The target is a DUF4352 domain-containing protein from Levilactobacillus.

Target sequence: MGGWRYHQVNAHIPQHPVEERFFQQQRWVEGRTVRFKIQQVKQRIRADVVAVTIHLFIEQKQPAHYGLKAGNFNLVENAWLNVPYMISNPASSMRHPSGKVFTDREKAAKGIKDAWLTFTVPKISYEQRLQPVRFSFLVPEQPQQFIKYSLYLPQSP

Starting minibinder sequence: MSEEQRRRIARVVEAARRFEASAESVRRLIDRLYDASGSPRLAYQVLDVFELVKEAGGDFERYRGRLARMLEELAEQARDREAFIEAIEDYVGG

Here is the predicted structure of the unmutated complex.
Amino acid sequence: MGGWRYHQVNAHIPQHPVEERFFQQQRWVEGRTVRFKIQQVKQRIRADVVAVTIHLFIEQKQPAHYGLKAGNFNLVENAWLNVPYMISNPASSMRHPSGKVFTDREKAAKGIKDAWLTFTVPKISYEQRLQPVRFSFLVPEQPQQFIKYSLYLPQSP
Amino acid sequence: MSEEQRRRIARVVEAARRFEASAESVRRLIDRLYDASGSPRLAYQVLDVFELVKEAGGDFERYRGRLARMLEELAEQARDREAFIEAIEDYVGG
């Protein structure tokens, strides 16, 4: 009677309509369609910006659709930083350790990709943040359904 | 973005304070935002903004301008800005 039924009723009350799961650096996250690991987060202050660089290992376990309709396959565009009360842009590029940009063919290839993503945040917004900055990545679970995986970033570079 | 579009977005932010989402309304919104934008990220970032509206609580007037600017920035990235704005208007309007 108790836990399952009670939990089901409470779970259907919409408080946070998007499922968000927090994860740990340096451990693989096993989503249904994609698995990934954030190995390292670097933060560098430069003039009027903070550059946030994220070392990502990622593998598609099966064809992943990053849209509610078929055809959106852009892994990079589905990762962003959450800076409270501002919108950060997605990473400008996904780069190999050599610094060369991944091509679309390389992004689609089988196997584990070793990549660096770079984000830029206005320094003022970073310094005035009311909550920790959070990296988020959407992973498709089923058609028309995503899980937002999130990692809080260290407070200082 | 036109002045008229900015005023519509400001009204959306105000209406979002009182709107209670359902699972069905959220799914419909995500579908429409993806159709308008081509990006599930943009759709999910809109949901983040609506959550921030609720979390602002008594500080809403302090953050109103930033919340509106966030939705403006997301709409500016959409392939079809007008359809994007219509989707969020319909969502908060029930």

All structures and effects described here are predictions of a structural model, plausible but untested by experiment.

Modelling glutamine in place of the binder's Glu51 suggests unchanged binding to the target. On helix 3, the glutamate lies against target His16 and hydrogen-bonds to it. Glutamine keeps the contact without the bond, which therefore seems to contribute little. The starting design remains the baseline.

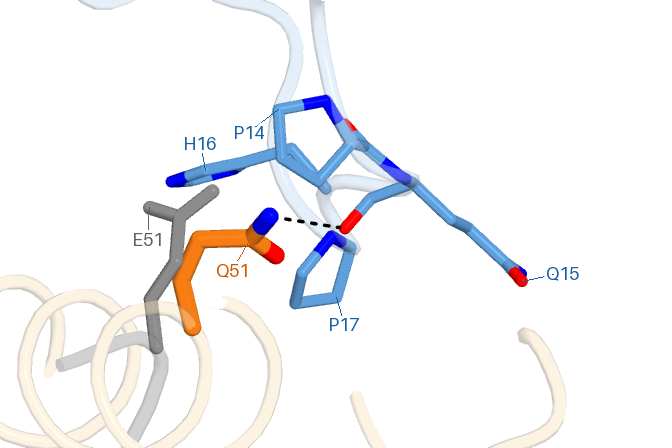
Glutamine (orange) in place of Glu51 (gray), with target Pro14, Gln15, His16 and Pro17 in blue. Here and below, any dashes link polar atoms that lie close in one sampled model; a bond that most other predictions lack is treated as absent in the text.

Carrying tryptophan in place of Val49, the binder is predicted to bind much as the baseline does. Neither side chain at this helix 3 position makes lasting contact with the target, so the added hydrophobic surface apparently goes unused. Binder Ile30 now meets target Pro17, to no evident benefit, and valine stays.

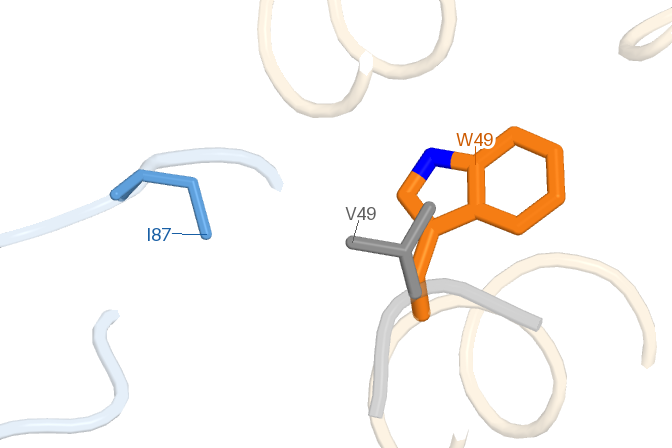
Tryptophan in place of Val49, with target Ile87.

What glutamate in place of Asp31 and leucine in place of Pro40 produce together is tighter predicted binding. Binder residue 31 only grazes target Leu68 in either form. On helix 3, the proline rests on target Tyr66 and Phe146, whereas leucine reaches Gly67, Leu68 and Phe146. Binder Asp48 and Arg66 gain hydrogen bonds to target Asn82 and Gln128, respectively, though some packing is lost elsewhere. Leucine's fit to a nonpolar patch is a plausible cause, but neither mutation is tested alone. Both enter the baseline.

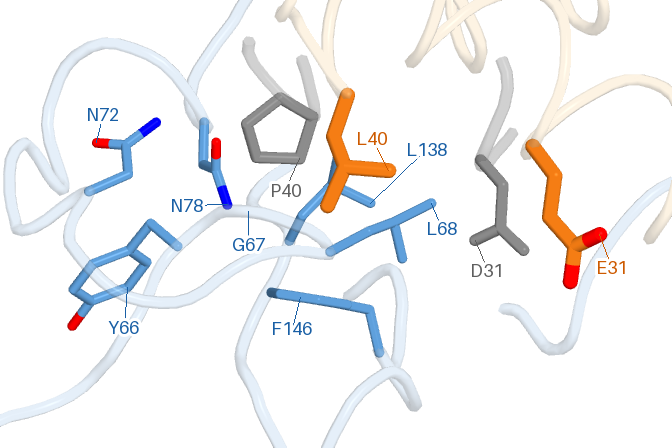
Leucine in place of Pro40 and glutamate in place of Asp31, with target Tyr66, Gly67, Leu68 and Phe146.

With leucine introduced in place of Tyr63, the computed affinity rises. On helix 4, the tyrosine touches target Tyr85 and Leu130, while leucine touches only Tyr85. Binder Leu52 now packs against that target tyrosine, and the backbones of binder Leu52 and Ala56 hydrogen-bond to it. The smaller side chain may let Tyr85 settle between the helices, outweighing polar contacts lost by binder Asp48 and Arg66. This mutant becomes the baseline.

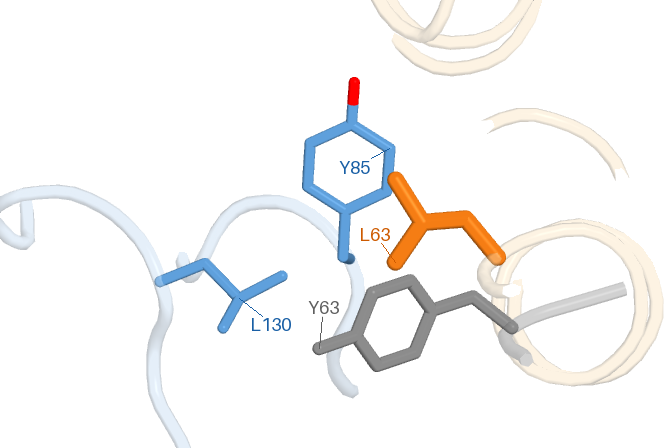
Leucine in place of Tyr63, with target Tyr85 and Leu130.

Given serine in place of Leu63, the model expects diminished binding. Serine still touches target Tyr85, but the backbone bonds from binder Leu52 and Ala56 disappear, and gains elsewhere do not compensate. Smallness alone is evidently insufficient: the site seems to prefer a medium-sized nonpolar group, and leucine is retained.

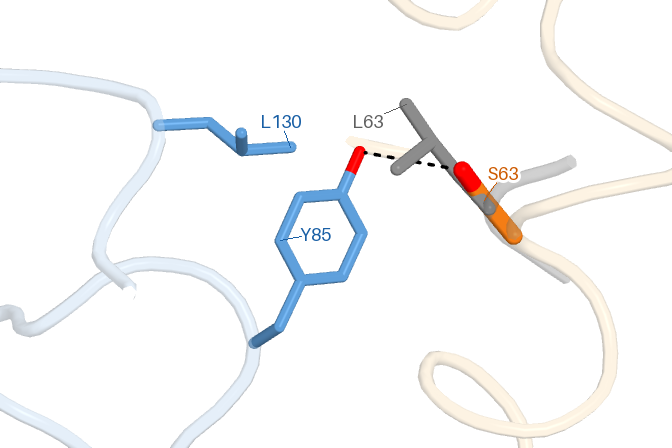
Serine in place of Leu63, with target Tyr85 and Leu130.

After receiving glutamine in place of Asp48 and tyrosine in place of Leu67, the binder is predicted to bind far more loosely. On helix 3, residue 48 trades a salt bridge with target Lys148 for hydrogen bonds to target Asn82 and Arg134. On helix 4, residue 67 still contacts target Tyr85, but binder Leu52 loses its backbone bond to that tyrosine. Lost charge, crowding or both could be responsible, and neither mutation is kept.

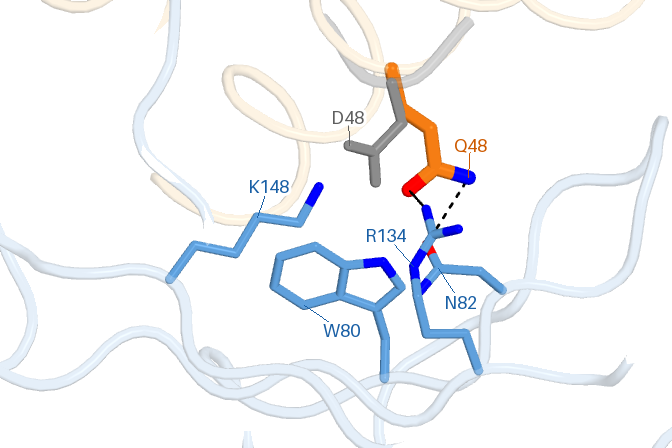
Glutamine in place of Asp48, with target Trp80, Asn82, Arg134 and Lys148.

Modelling valine in place of Leu52 suggests poorer binding. Leucine spans target Pro84 and Tyr85 from helix 3, while the shorter, beta-branched valine reaches only Tyr85. Both backbone bonds to that tyrosine vanish, as does the bond from binder Arg66 to target Gln128. Leucine's reach probably helps organize this region, and it stays.

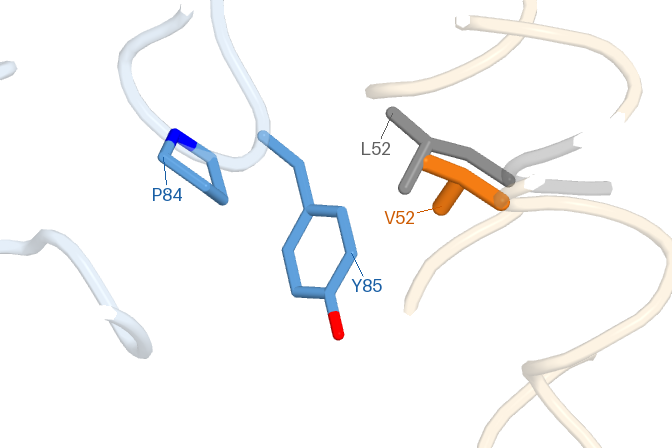
Valine in place of Leu52, with target Pro84 and Tyr85.

Carrying aspartate in place of Tyr44, the binder is greatly impaired in predicted binding relative to the baseline. The helix 3 tyrosine covers target Val18 and Leu138. Aspartate instead pairs with target Lys148, the binder shifts its position, and its Val26 leaves target Pro17. The new salt bridge apparently cannot pay for placing a charge by a hydrophobic surface. The mutant is set aside.

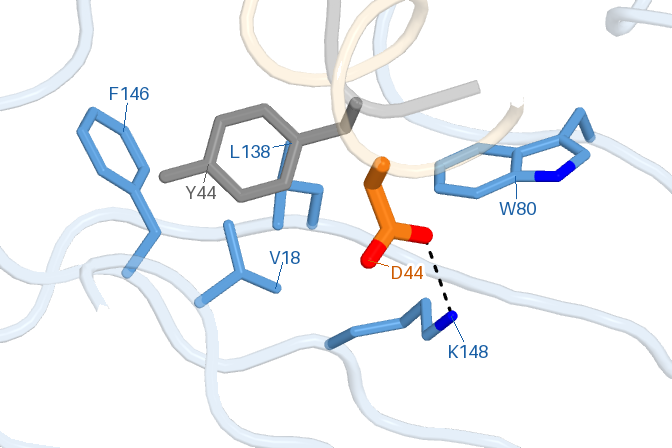
Aspartate in place of Tyr44, with target Val18, Leu138 and Lys148.

What tryptophan in place of Val26 produces in the model is essentially unaltered binding. Both residues lean on target Pro17 from helix 2, and tryptophan adds a hydrogen bond to its backbone. Such a bond may merely replace one made with water. The baseline keeps valine.

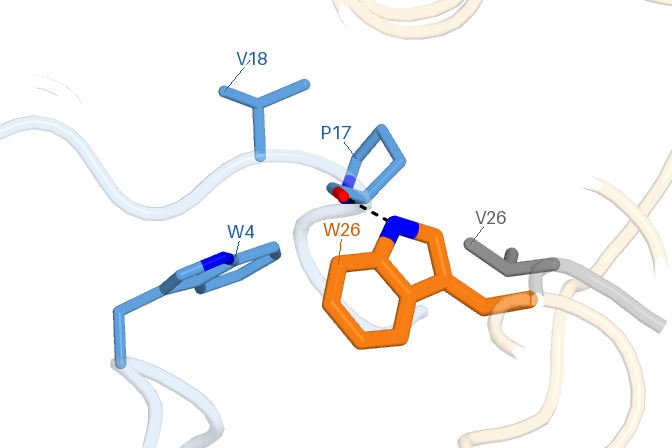
Tryptophan in place of Val26, with target Trp4, Pro17 and Val18.

With threonine in place of Leu40 and phenylalanine in place of Arg41, the computed affinity falls steeply. Leucine nestles against target Leu68, Leu138 and Phe146, whereas threonine only skims the surface. Phenylalanine preserves arginine's packing with target Trp80 and Pro90, but forfeits the salt bridge to target Glu77 and the hydrogen bond to its backbone. Either loss on helix 3 could matter, and both mutations are dropped.

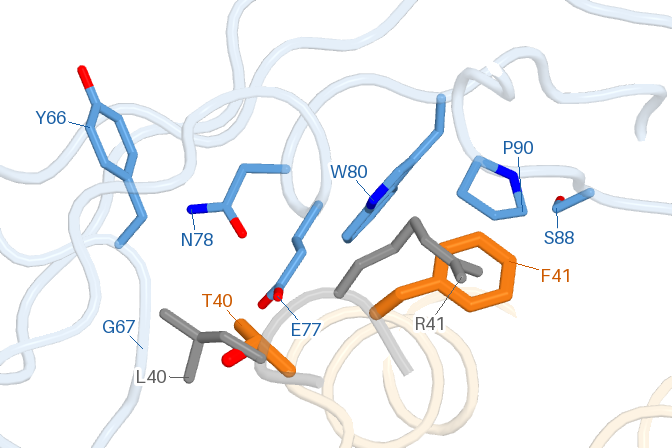
Threonine in place of Leu40 and phenylalanine in place of Arg41, with target Tyr66, Glu77, Trp80 and Pro90.

Given tryptophan in place of Arg41 alone, the model expects greatly diminished binding. The indole lies across target Trp80 and the stretch from Ile87 to Pro90, and bonds to the Ser88 backbone. Yet the links to target Glu77 are gone, and binder Leu52 loses part of its hold on target Pro84 and Tyr85. Broad aromatic contact seems a poor substitute for the charge pair, so arginine remains.

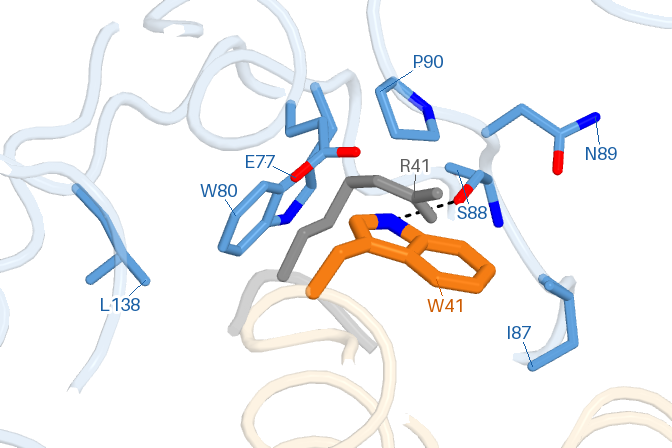
Tryptophan in place of Arg41, with target Glu77, Trp80, Ser88 and Pro90.

After taking alanine in place of Tyr44, the binder is expected to bind about as before. Alanine gives up target Val18 but still touches Leu138. The ring thus appears dispensable, which suggests that the penalty for aspartate here comes from its charge more than its size. The baseline is unchanged.

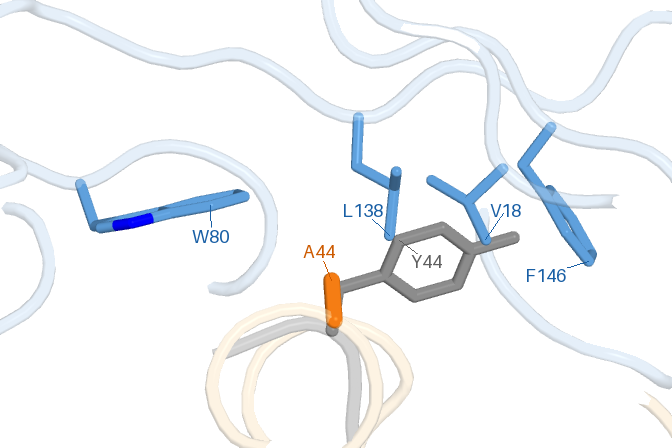
Alanine in place of Tyr44, with target Val18, Trp80, Leu138 and Phe146.

Modelling glutamate in place of Leu52 suggests unchanged binding. Glutamate maintains the packing with target Pro84 and Tyr85 and the backbone bond to Tyr85, and adds a bond to that tyrosine's own backbone. Binder Arg66 meanwhile loses its bond to target Gln128. Compared with valine, this hints that reach matters more than hydrophobicity. Leucine is carried forward.

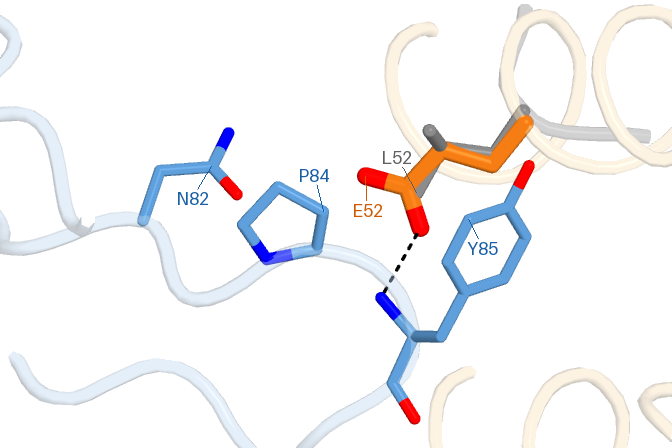
Glutamate in place of Leu52, with target Asn82, Pro84 and Tyr85.

Carrying alanine in place of Glu55, the binder improves on the baseline in predicted binding. The helix 3 glutamate merely brushes target Tyr85 and Gln131, and alanine only Tyr85, so local contacts do not explain the gain. Elsewhere, binder Tyr34 bonds to the backbone of target Leu68, and binder Asp48 recovers a hydrogen bond to target Trp80 and a salt bridge to Arg134. Alanine may steady the helix or let it seat better. This mutant is the new baseline.

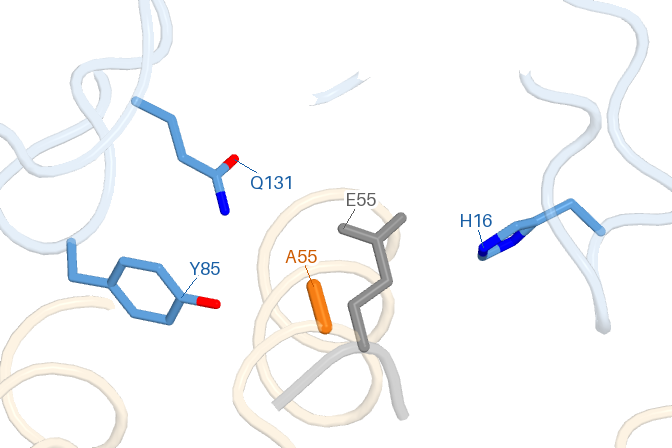
Alanine in place of Glu55, with target His16, Tyr85 and Gln131.

What histidine in place of Arg66 produces is weaker predicted binding. From helix 4, arginine lies along target Tyr85 and Met86 and bonds to the Gln128 backbone. Histidine scarcely reaches Tyr85, and the backbone bonds from binder Leu52 and Ala56 are lost too. The long side chain probably helps enclose the target's ring, and it is retained.

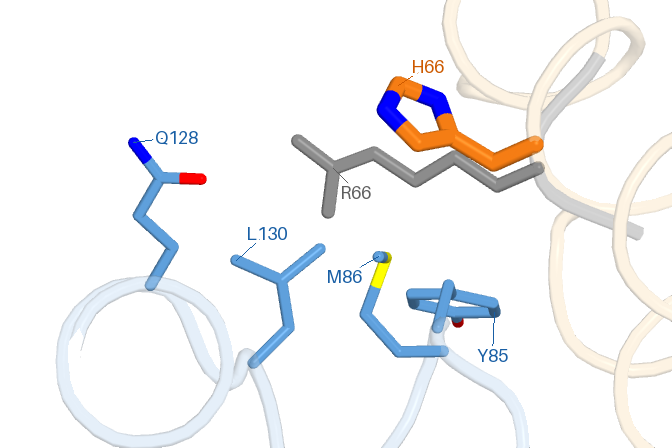
Histidine in place of Arg66, with target Tyr85, Met86, Gln128 and Leu130.

With serine introduced in place of Ala56, the modelled affinity falls. This helix 3 position still touches target Tyr85 but no longer bonds to it through the backbone, and binder Tyr34 loses its bond to target Leu68. Even an added hydroxyl may disturb so close a fit. Alanine stays.

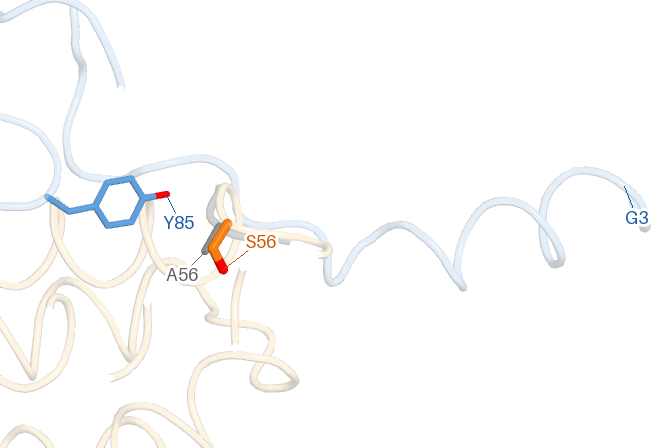
Serine in place of Ala56, with target Gly3 and Tyr85.

Given arginine in place of Leu52, the model expects diminished binding. Arginine still spans target Pro84 and Tyr85 and adds a hydrogen bond to Gln131, but it brings a positive charge close to target Arg134. Binder Asp48 loses its salt bridge to that residue, and both backbone bonds to Tyr85 lapse. Since glutamate is tolerated here, repulsion is a reasonable explanation. Leucine is kept.

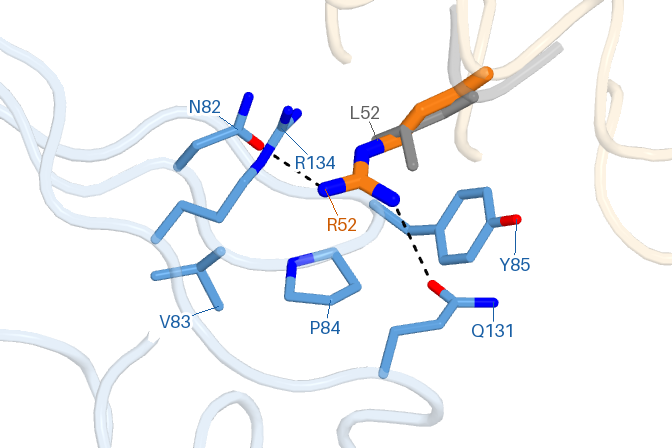
Arginine in place of Leu52, with target Pro84, Tyr85, Gln131 and Arg134.

The best design carries glutamate in place of Asp31, leucine in place of Pro40, alanine in place of Glu55 and leucine in place of Tyr63. It is predicted to bind far better than the starting design, and its interface is modelled with confidence.

Final sequence: MSEEQRRRIARVVEAARRFEASAESVRRLIERLYDASGSLRLAYQVLDVFELVKAAGGDFERLRGRLARMLEELAEQARDREAFIEAIEDYVGG

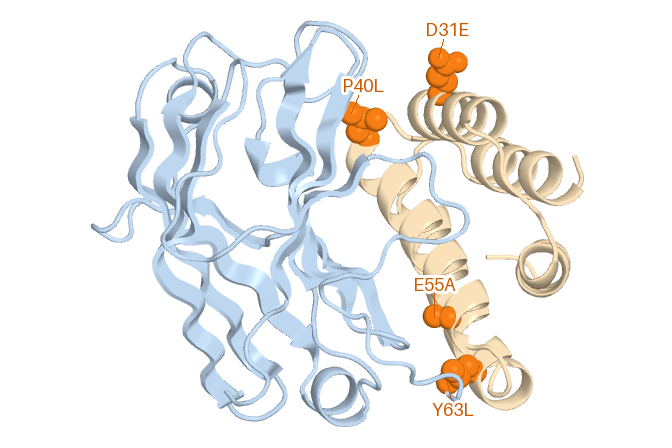
The final complex, with the target in pale blue, the binder in pale orange and the mutated side chains as orange spheres.

The predictions favor a binder that cradles target Tyr85 between helices 3 and 4. Binder Leu52 and Ala56 offer it packing and backbone hydrogen bonds, while Leu63, Arg66, Leu67 and Met70 complete the enclosure. Position 52 does best with leucine or glutamate, 56 with alanine, 63 with a medium-sized aliphatic group and 66 with the long reach of arginine. Nearby, alanine is preferred to glutamate at 55.

Along the rest of helix 3, the model favors complementary charge: arginine at 41 facing target Glu77, and aspartate at 48 facing target Arg134 and Lys148. Leucine at 40 suits the target's hydrophobic Leu68, Leu138 and Phe146. The evidence for positions 40 and 48, however, comes only from paired mutations.

The changes to avoid, on these predictions, are an aromatic residue at binder position 41, aspartate at 44, valine or arginine at 52, serine at 56 or 63, and histidine at 66. Extra bulk at 26 or 49 brings no expected gain, and new contacts elsewhere seldom make up for loosening the fit around target Tyr85.